# Antibody Fv design against ribosomal protein L7Ae

Target, ribosomal protein L7Ae from Bacillaceae: MGKYLNLIGLAYRARKVSLGEDSILQDIRSRKATLVLIANDASGNTRKRLTDKCNSYDIPYRIVGSRQELSHALGKEDRVAVSVKDEGFAKKLMQLIND

Starting Fv, numbered sequentially along each chain: VH: QVQLQESGPGLVAPSQSLSITCTVSGFSLEMYGVNWVRQPPGKGLEWLGMIKIQGGTLYNSALKSRLSISKDNSKSQVFLKMNSLHTDDTARYYCARVYKRAADYWGQGTTVTVSS VL: DIVLTQSPASLSASVGETVTITCRASGNIGRDLAWYQQKQGKSPQLLVYYASTLGDGVPSRFSGSGSGTQYSLKINSLQPDDFGSYYCQHSYNTYTFGGGTKLEIK

Folding the sequences together gives this model.
Amino acid sequence: MGKYLNLIGLAYRARKVSLGEDSILQDIRSRKATLVLIANDASGNTRKRLTDKCNSYDIPYRIVGSRQELSHALGKEDRVAVSVKDEGFAKKLMQLIND
Amino acid sequence: QVQLQESGPGLVAPSQSLSITCTVSGFSLEMYGVNWVRQPPGKGLEWLGMIKIQGGTLYNSALKSRLSISKDNSKSQVFLKMNSLHTDDTARYYCARVYKRAADYWGQGTTVTVSS
Amino acid sequence: DIVLTQSPASLSASVGETVTITCRASGNIGRDLAWYQQKQGKSPQLLVYYASTLGDGVPSRFSGSGSGTQYSLKINSLQPDDFGSYYCQHSYNTYTFGGGTKLEIK
């Protein structure tokens, strides 16, 4: 069980995340994104678009978990990525993921 | 407390190389990139370059052939090297944390004088 | 490369006045523009990023506006602590600073 998945759920309930590729890309472009998490089974095209945009805007990202795990943590279906919009949550998520 | 601190040679002869180290604390180089900026005495700010979170670099196009930026995430250090120094390179050199394509925290800067 | 032109180069104003500093880009940079304050002898400090978003802890009397090629920094009700130099900076592809605006007390 990934402790970071519970924290993603908490961040979602606190309204500190965005879901969906278009919204995540907009968060990156508008400087709202603080961390982007991408499922390890996201499509190659999705991964490339998100990581290229993160690199261009110098936004940290991690490829972690599965689509199923991310979707379950959020209480949603078919979620391949999430944008975290809060520095506190992002810092803690990075700590949990790097452990 | 986010902090950046530059450490450089102070005085350097023309035609030699400049090496400056930026030591950071209170944040991870895995989460933020770092800018390098200089300011000649009595003049404005000049961006030199940056190193991104993933290690890629961007440089001021006029200075690119003389600049190299690298980092060591485990030591929390970012390095600036500039070759073939001129007296015009005399300036205060800053490192600054990249934040949303701007620079939110700056070091105090270190003065480098290029003189015979 | 995109060039930023700041105007005016220097400006005198009294405490309590409202001033506006402008920054013009030589090409369209969208909203990829930031503003910094630098007091004499000190490091720059971020005021505004993404054209109009205030940095953390920046007083609301500062505001940024603009997009495309024209940008402004407005300072309402100048305080004694606001005097110094102001720089715009774009982050479109590479980064570049404007030439600066020196704000002096009248």
């Amino acid at each position: 069980m990934g402790k970071y998945l519970n924290l993603i759920g908490l961040a979602y309930r606190a309204r500190k995340v965005s879901l969906g590729e278009d919204s995540i890309l907009q968060d990156i472009r508008s400087r709202k994104a603080t961390l982007v998490l991408i499922a390890n089974d996201a499509s190659g095209n999705t991964r490339k678009r998100l990581t290229d945009k993160c690199n261009s805007y110098d936004i940290p990202y991690r490829i972690v978990g599965s689509r199923q795990e991310l979707s379950h943590a959020l209480g949603k279906e078919d979620r391949v990525a999430v944008s975290v919009k809060d520095e506190g949550f992002a810092k803690k998520l990075m700590q949990l993921i790097n452990d | 407390q986010v902090q950046l601190q530059e450490s450089g040679p102070g005085l350097v002869a023309p035609s030699q190389s400049l090496s400056i180290t930026c030591t950071v604390s209170g944040f991870s180089l895995e989460m933020y990139g770092v800018n390098w900026v200089r300011q000649p005495p009595g003049k404005g700010l000049e961006w030199l370059g940056m190193i991104k979170i993933q290690g890629g670099t961007l440089y001021n196009s006029a200075l690119k052939s003389r600049l190299s930026i690298s980092k060591d995430n485990s030591k929390s250090q970012v390095f600036l090297k500039m070759n073939s120094l001129h007296t015009d390179d005399t300036a205060r050199y800053y490192c600054a944390r990249v934040y949303k394509r701007a620079a939110d925290y700056w070091g105090q800067g270190t003065t480098v004088t290029v003189s015979s | 490369d995109i060039v930023l032109t700041q105007s005016p180069a220097s400006l005198s104003a009294s405490v309590g006045e409202t001033v506006t500093i402008t920054c013009r880009a030589s090409g369209n940079i969208g909203r990829d523009l930031a503003w910094y304050q630098q007091k004499q002898g000190k490091s720059p400090q971020l005021l505004v990023y993404y054209a109009s978003t205030l940095g953390d802890g920046v007083p609301s009397r500062f505001s940024g506006s603009g997009s495309g090629t024209q940008y402004s920094l407005k300072i309402n009700s100048l305080q004694p602590d606001d005097f110094g130099s102001y720089y715009c900076q774009h982050s479109y592809n590479t980064y570049t600073f404007g030439g600066g605006t020196k704000l002096e007390i009248k």

All structures and binding effects described here were computed, not measured.

1. VH Gly33→Arg and VH Tyr99→Phe were introduced together. The Gly33 backbone had hydrogen-bonded to target Asp58, while Tyr99 had grazed target Glu87. Checked in silico, the pair looked like a large downgrade from the starting baseline. No reliable binding pose emerged. Arginine may have crowded Asp58, but this step did not separate the mutations.

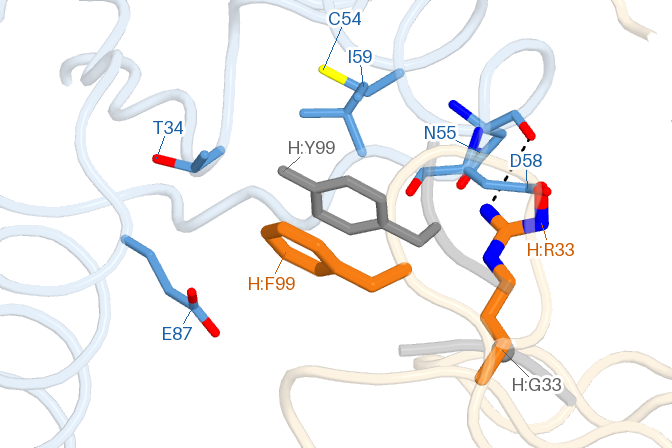
VH Gly33→Arg and Tyr99→Phe near target Asp58 and Glu87, with old side chains in gray, new ones in orange and target residues in blue. In every panel, a dashed line is a polar contact in that particular model; the text counts only contacts that most of the models share.

2. VH Gln54→Lys changed a CDR-H2 residue that had rested against target Tyr61. Following the mutation, the complex showed impaired predicted binding, and the baseline stood. The Fv could not be placed with confidence, leaving no contacts to explain the loss.

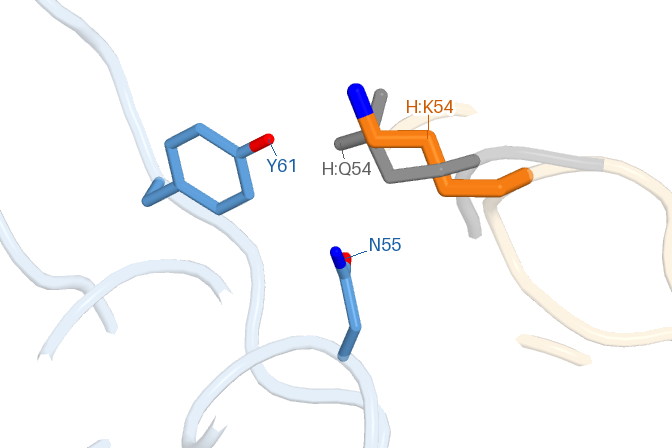
VH Gln54→Lys beside target Asn55 and Tyr61.

3. VH Gly56→Asp altered a CDR-H2 position with no persistent target contact. When it was modeled, the complex was stabilized, and this variant became the baseline. Aspartate made no lasting contact either, so any benefit was probably indirect, perhaps through loop shape or overall charge.

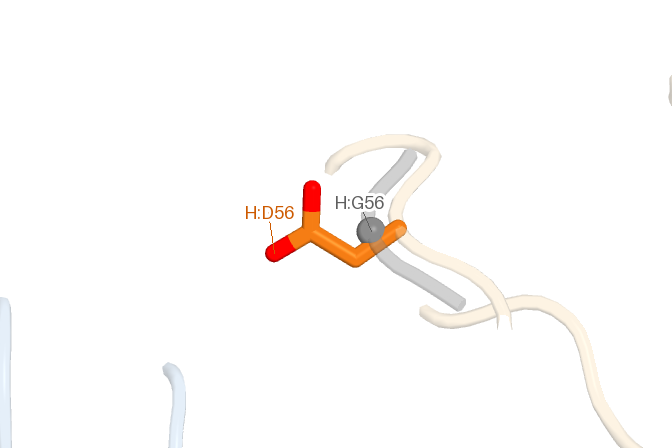
VH Gly56→Asp, with no target residue close enough to draw.

4. VL Tyr50→Lys replaced a CDR-L2 ring that had lain against target Ser30 and Arg31. Calculations indicated that it strongly disfavored complex formation, and it was dropped. The pose was uncertain, but lysine plausibly gave up ring packing while bringing positive charge near Arg31.

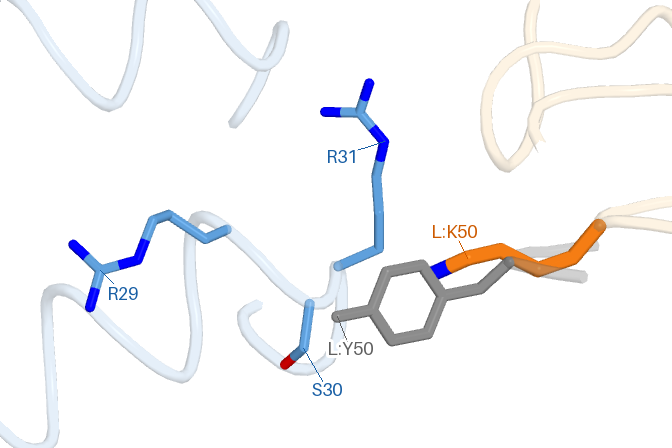
VL Tyr50→Lys beside target Arg29, Ser30 and Arg31.

5. VL Tyr50→Gln put a neutral amide in place of the same ring over target Ser30 and Arg31. For this binder, predicted association was strongly disfavored relative to the baseline. Again no dependable pose was found. Since glutamine carries no charge, loss of the ring seemed a better common explanation than repulsion alone.

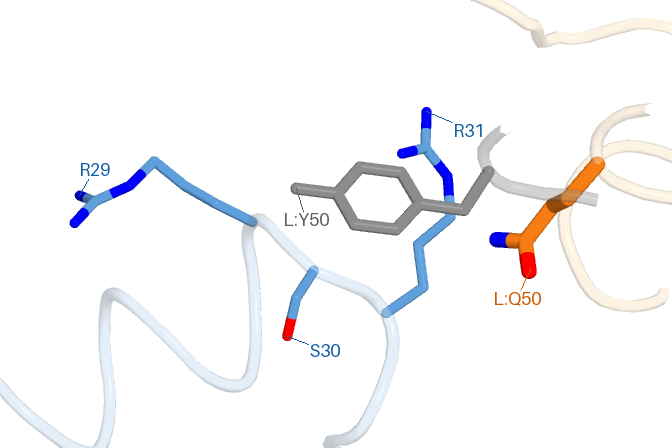
VL Tyr50→Gln beside target Arg29, Ser30 and Arg31.

6. VH Tyr99→Glu changed a CDR-H3 residue that, in this baseline, had packed against and hydrogen-bonded to target Glu87. In silico it looked like a major downgrade and was discarded. Its contacts could not be assigned, though repulsion between the new carboxylate and Glu87 was a likely cause.

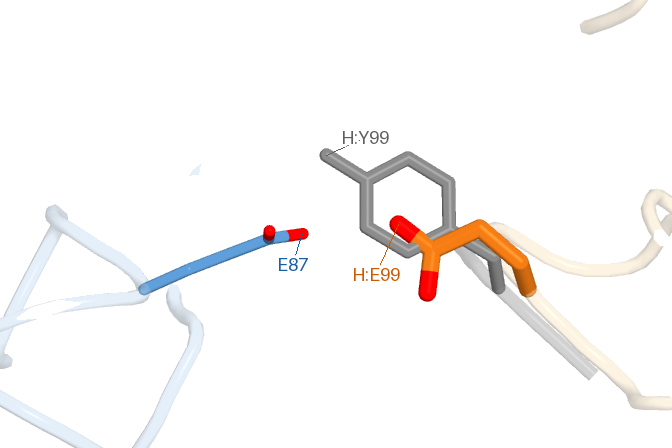
VH Tyr99→Glu beside target Glu87.

7. VH Glu30→Gln was paired with VH Gln54→His. Glu30 had formed a salt bridge with target Arg62 and a hydrogen bond with target Asn98, while Gln54 had brushed target Asn55 and Tyr61. Following these mutations, computed binding was severely impaired, and neither was kept. The model gave no trustworthy pose. Neutralizing Glu30 would have removed its salt bridge, but histidine may also have contributed.

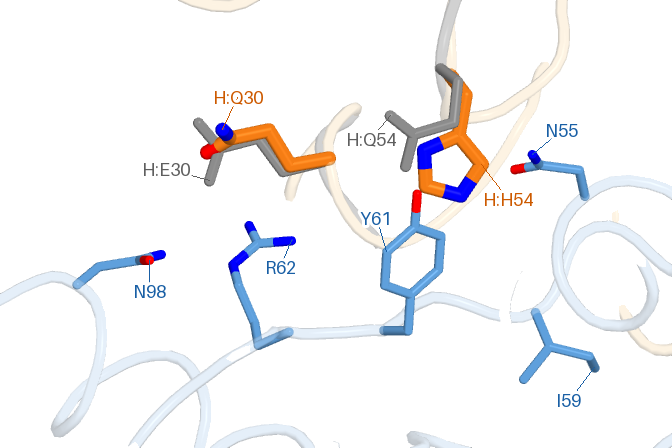
VH Glu30→Gln and Gln54→His near target Asn55, Tyr61, Arg62 and Asn98.

8. VH Gly26→Ala added a methyl group at a CDR-H1 position that had no stable contact at this stage. When it was modeled, the complex was essentially unaffected, and glycine stayed. Alanine did not engage the target either, consistent with the neutral result.

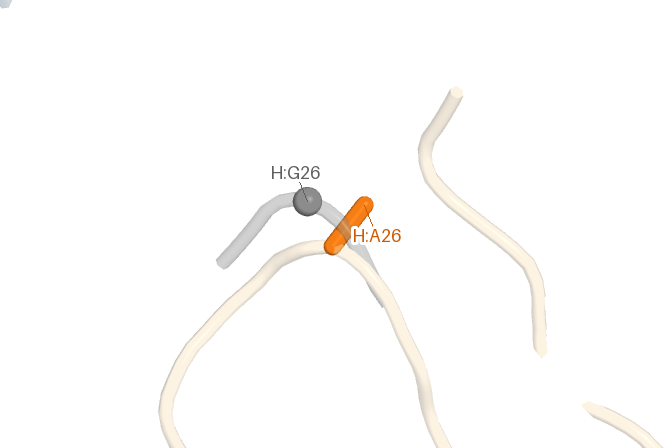
VH Gly26→Ala, with no target residue within drawing range.

9. VH Gln54→Lys was combined with VH Arg101→Phe. Gln54 had lightly touched target Asn55 and Tyr61. Arg101, in CDR-H3, had packed against target Tyr57 and the like-charged Arg31, and had hydrogen-bonded to the backbone of target Ser56. Calculations indicated that the pair favored complex formation, and both entered the baseline. Lys54 packed against and hydrogen-bonded to Tyr61, while Phe101 kept the packing on Arg31 and Tyr57. Target Glu87 gained a salt bridge from VH Arg97, plus packing and a hydrogen bond from VH Tyr32. In exchange, the hydrogen bonds from VH Gly33 to target Asp58 and from VH Lys52 to target Asn55 disappeared, as did VH Ile53 packing on target Ile59. Relief of repulsion near Arg31 was a plausible reason, especially given step 2, but Phe101 was never tested alone.

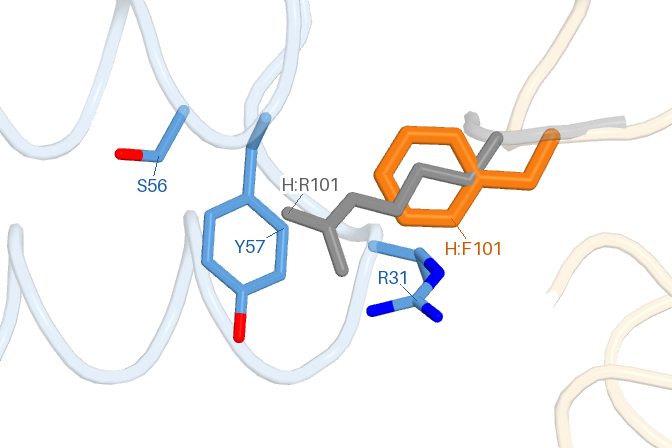
VH Arg101→Phe beside target Arg31, Ser56 and Tyr57.

10. VH Lys52→Arg came with VH Arg97→Ile. Lys52 had leaned on target Asp58, and Arg97 had formed the salt bridge to target Glu87. For the binder carrying both, modeled association was far less favorable than for the baseline. Arg52 still met Asp58, but Ile97 had no lasting contact. VH Tyr32 packing on Glu87, VH Met31 packing on target Pro60 and the VH Lys54 hydrogen bond to target Tyr61 were also lost. The missing salt bridge probably mattered, although the mutations were not separated.

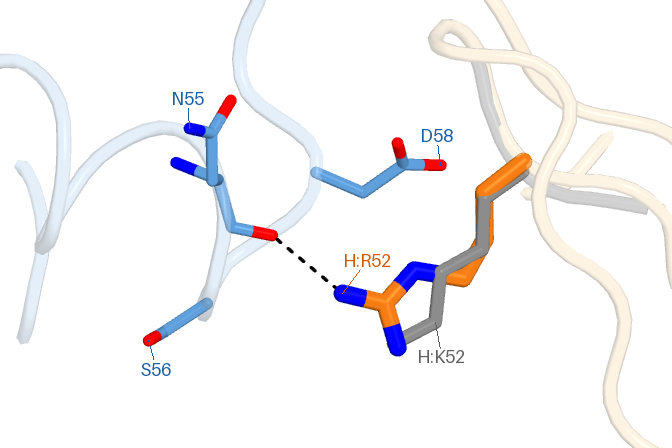
VH Lys52→Arg beside target Asn55, Ser56 and Asp58.

11. VH Tyr99→Phe removed the hydroxyl from a residue that by now only skimmed target Glu87. Checked in silico, it looked like a wash and was not adopted. Phenylalanine made the same marginal contact, suggesting that the hydroxyl added little in this baseline.

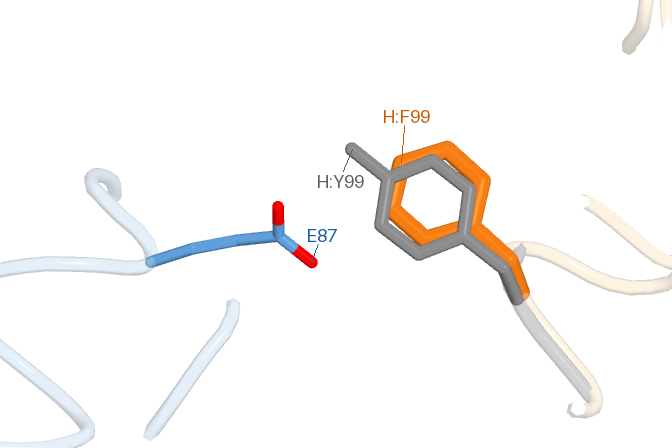
VH Tyr99→Phe beside target Glu87.

12. VH Gly33→Met was made alongside VH Lys100→Ser. Gly33 had grazed target Asp58, while Lys100 had packed against target Arg31 and hydrogen-bonded to the backbones of target Arg31 and Ala33. Following these mutations, the complex showed much weaker predicted binding, and the baseline stood. No clear pose was obtained. Added bulk at position 33, serine's short reach at position 100, or both could have been responsible.

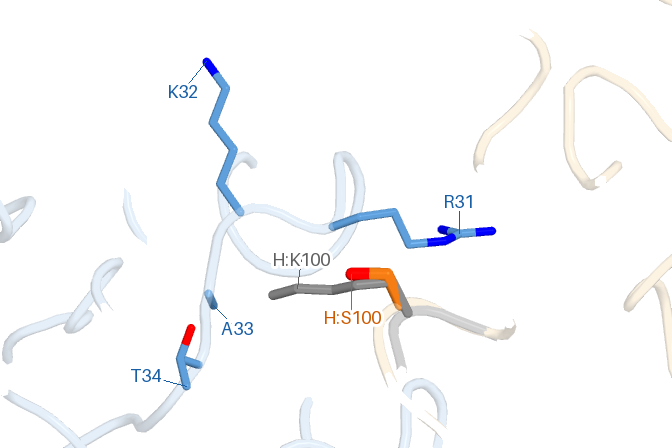
VH Lys100→Ser, laid onto the earlier design's pose, near target Arg31, Lys32, Ala33 and Thr34.

13. VH Glu30→Arg reversed the charge of the CDR-H1 partner of target Arg62 and Asn98. When it was modeled, the complex was destabilized, so glutamate stayed. Arg30 made only glancing contact with target Pro60, Arg62 and Met94, and VH Met31 came away from Pro60. The likely cost was losing the salt bridge and hydrogen bond while placing a like charge near Arg62.

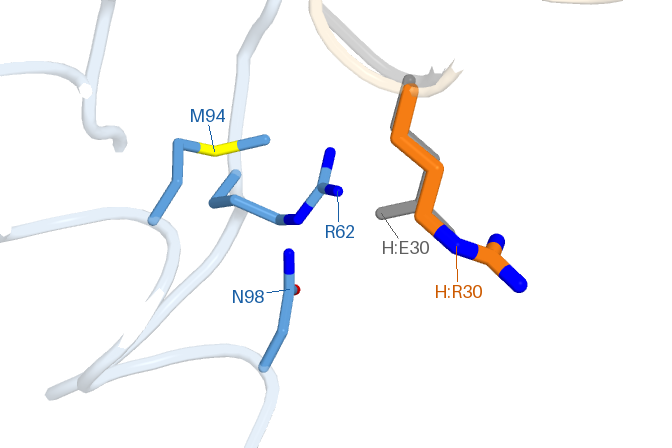
VH Glu30→Arg beside target Arg62, Met94 and Asn98.

14. VH Tyr99→Ser shortened the side chain that had just reached target Glu87. Calculations indicated that it favored complex formation, and it joined the baseline. Serine had no persistent target contact, so direct interactions did not explain the gain. A small neutral residue may have fitted the loop better than either aromatic ring, without glutamate's charge conflict.

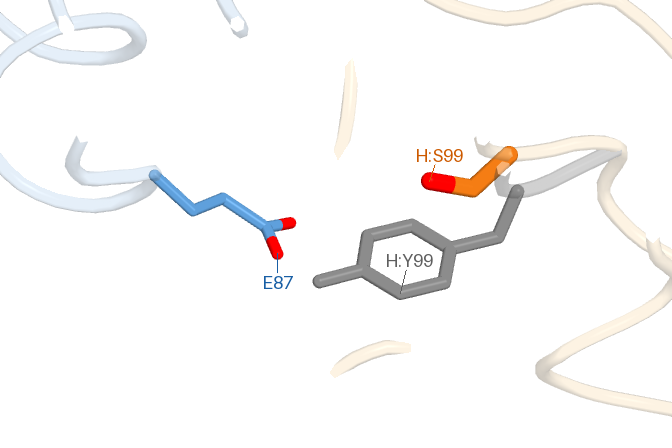
VH Tyr99→Ser beside target Glu87.

15. VH Ala103→Ser and VL Tyr95→Phe changed CDR-H3 and CDR-L3 residues that had no regular contact with the target. For this binder, predicted association was favored over the baseline, and both were carried forward. Neither new residue engaged the target, but VH Phe101 traded packing on target Arg31 for target Asp58. This suggested an adjustment of the loops that could not be assigned to either mutation.

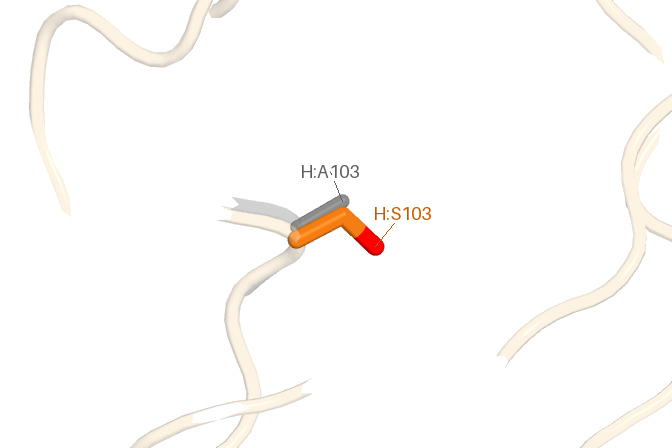
VH Ala103→Ser, with no target residue near enough to show.

16. VL Asp32→Thr replaced the CDR-L1 residue that had formed a salt bridge with target Arg31. In silico it looked like a downgrade and was not kept. Threonine only brushed Arg31, so the loss of charge pairing was the probable cause.

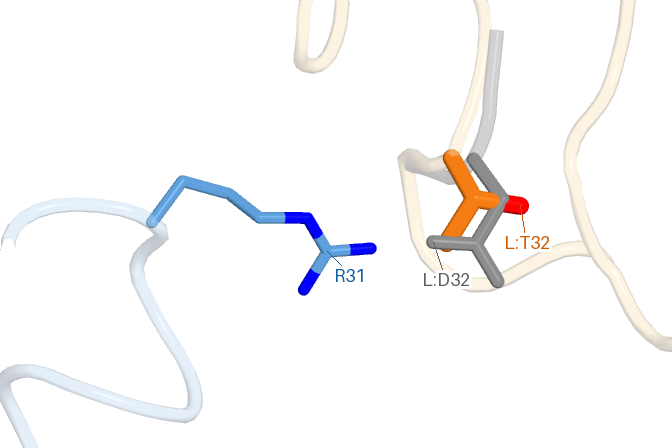
VL Asp32→Thr beside target Arg31.

17. VH Arg97→Pro changed the CDR-H3 salt-bridge partner of target Glu87. Following the mutation, modeled binding was greatly impaired, and arginine stayed. Proline made no stable target contact. VH Ser99 picked up a hydrogen bond to Glu87, VH Phe101 moved from target Asp58 back to Arg31, and VH Met31 lost its packing on target Pro60. The new hydrogen bond apparently could not replace the salt bridge, whose loss also accompanied the drop in step 10, and proline may have distorted the loop as well.

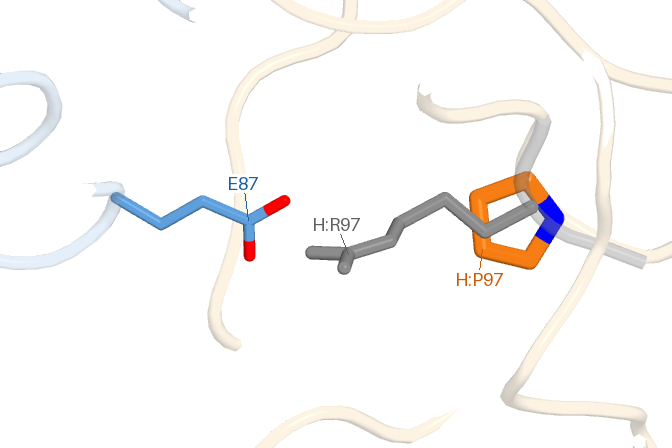
VH Arg97→Pro beside target Glu87.

18. VL Tyr50→Asp put an acid in place of the ring on target Ser30 and Arg31. When it was modeled, the complex was strongly destabilized, and the baseline stood. Asp50 formed a salt bridge with Arg31, and VH Phe101 regained packing there, but the tyrosine packing was gone, along with a backbone hydrogen bond from VH Gly26 to target Lys91. With basic, neutral and acidic replacements all faring badly, tyrosine's broad ring appeared to matter more than charge.

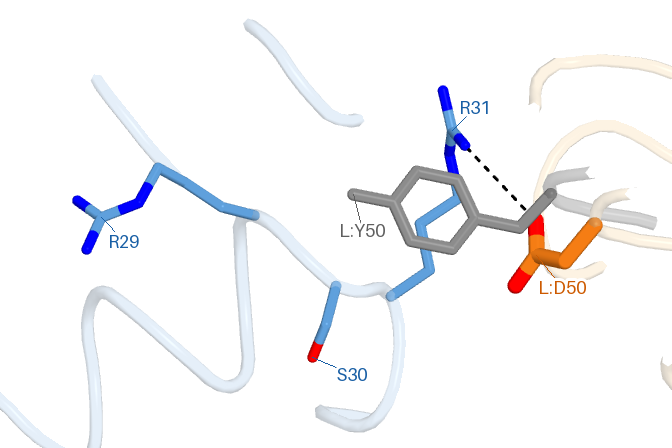
VL Tyr50→Asp beside target Arg29, Ser30 and Arg31.

The best design was the baseline from step 15, carrying VH Gln54→Lys, Gly56→Asp, Tyr99→Ser, Arg101→Phe and Ala103→Ser, plus VL Tyr95→Phe. It was predicted to bind far better than the starting Fv, with a confidently modeled interface.

Final sequence: VH: QVQLQESGPGLVAPSQSLSITCTVSGFSLEMYGVNWVRQPPGKGLEWLGMIKIKGDTLYNSALKSRLSISKDNSKSQVFLKMNSLHTDDTARYYCARVSKFASDYWGQGTTVTVSS VL: DIVLTQSPASLSASVGETVTITCRASGNIGRDLAWYQQKQGKSPQLLVYYASTLGDGVPSRFSGSGSGTQYSLKINSLQPDDFGSYYCQHSYNTFTFGGGTKLEIK

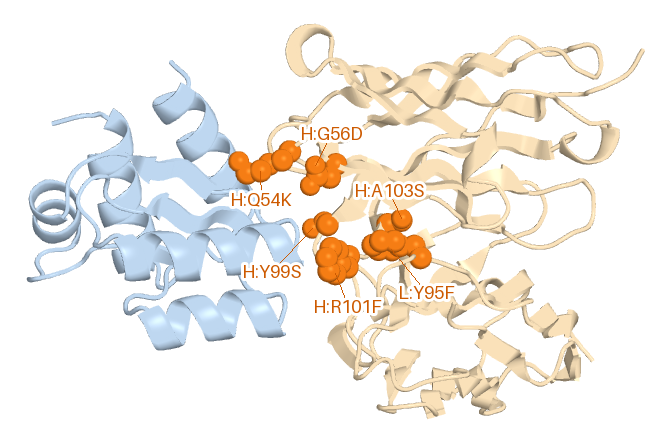
The whole final complex, with the target in pale blue, the binder in pale orange and side chains that differ from the start as orange spheres.

Overall, the predictions favored opposite charges at specific sites: acidic VH Glu30 against target Arg62, basic VH Arg97 against target Glu87, and acidic VL Asp32 against target Arg31. Around Arg31 they also favored aromatic packing from VL Tyr50, accompanied by VL Tyr49 and the long side chain of VH Lys100.

The rest of the modeled interface was less directly tested. Hydrophobic VH Met31 covered target Pro60, Ala90, Lys91 and Met94, while VH Lys52, Ile53 and Phe101 gathered around target Asp58 and its neighbors. Hydrogen bonds linked VH Tyr32 to target Glu87, the VH Gly26 backbone to target Lys91, and VH Lys54 to target Tyr61, although Lys54 was favored only when introduced with Phe101. Away from direct contact, the predictions preferred aspartate at VH 56, a small neutral serine at VH 99, and VH Ser103 together with VL Phe95.

The calculations argued against breaking those salt bridges, placing an acid at VH 99 near target Glu87, or exchanging VL Tyr50 for a nonaromatic polar residue, even one that made a new salt bridge. Bulky residues at VH 33 also looked risky, though they were only tried alongside other mutations.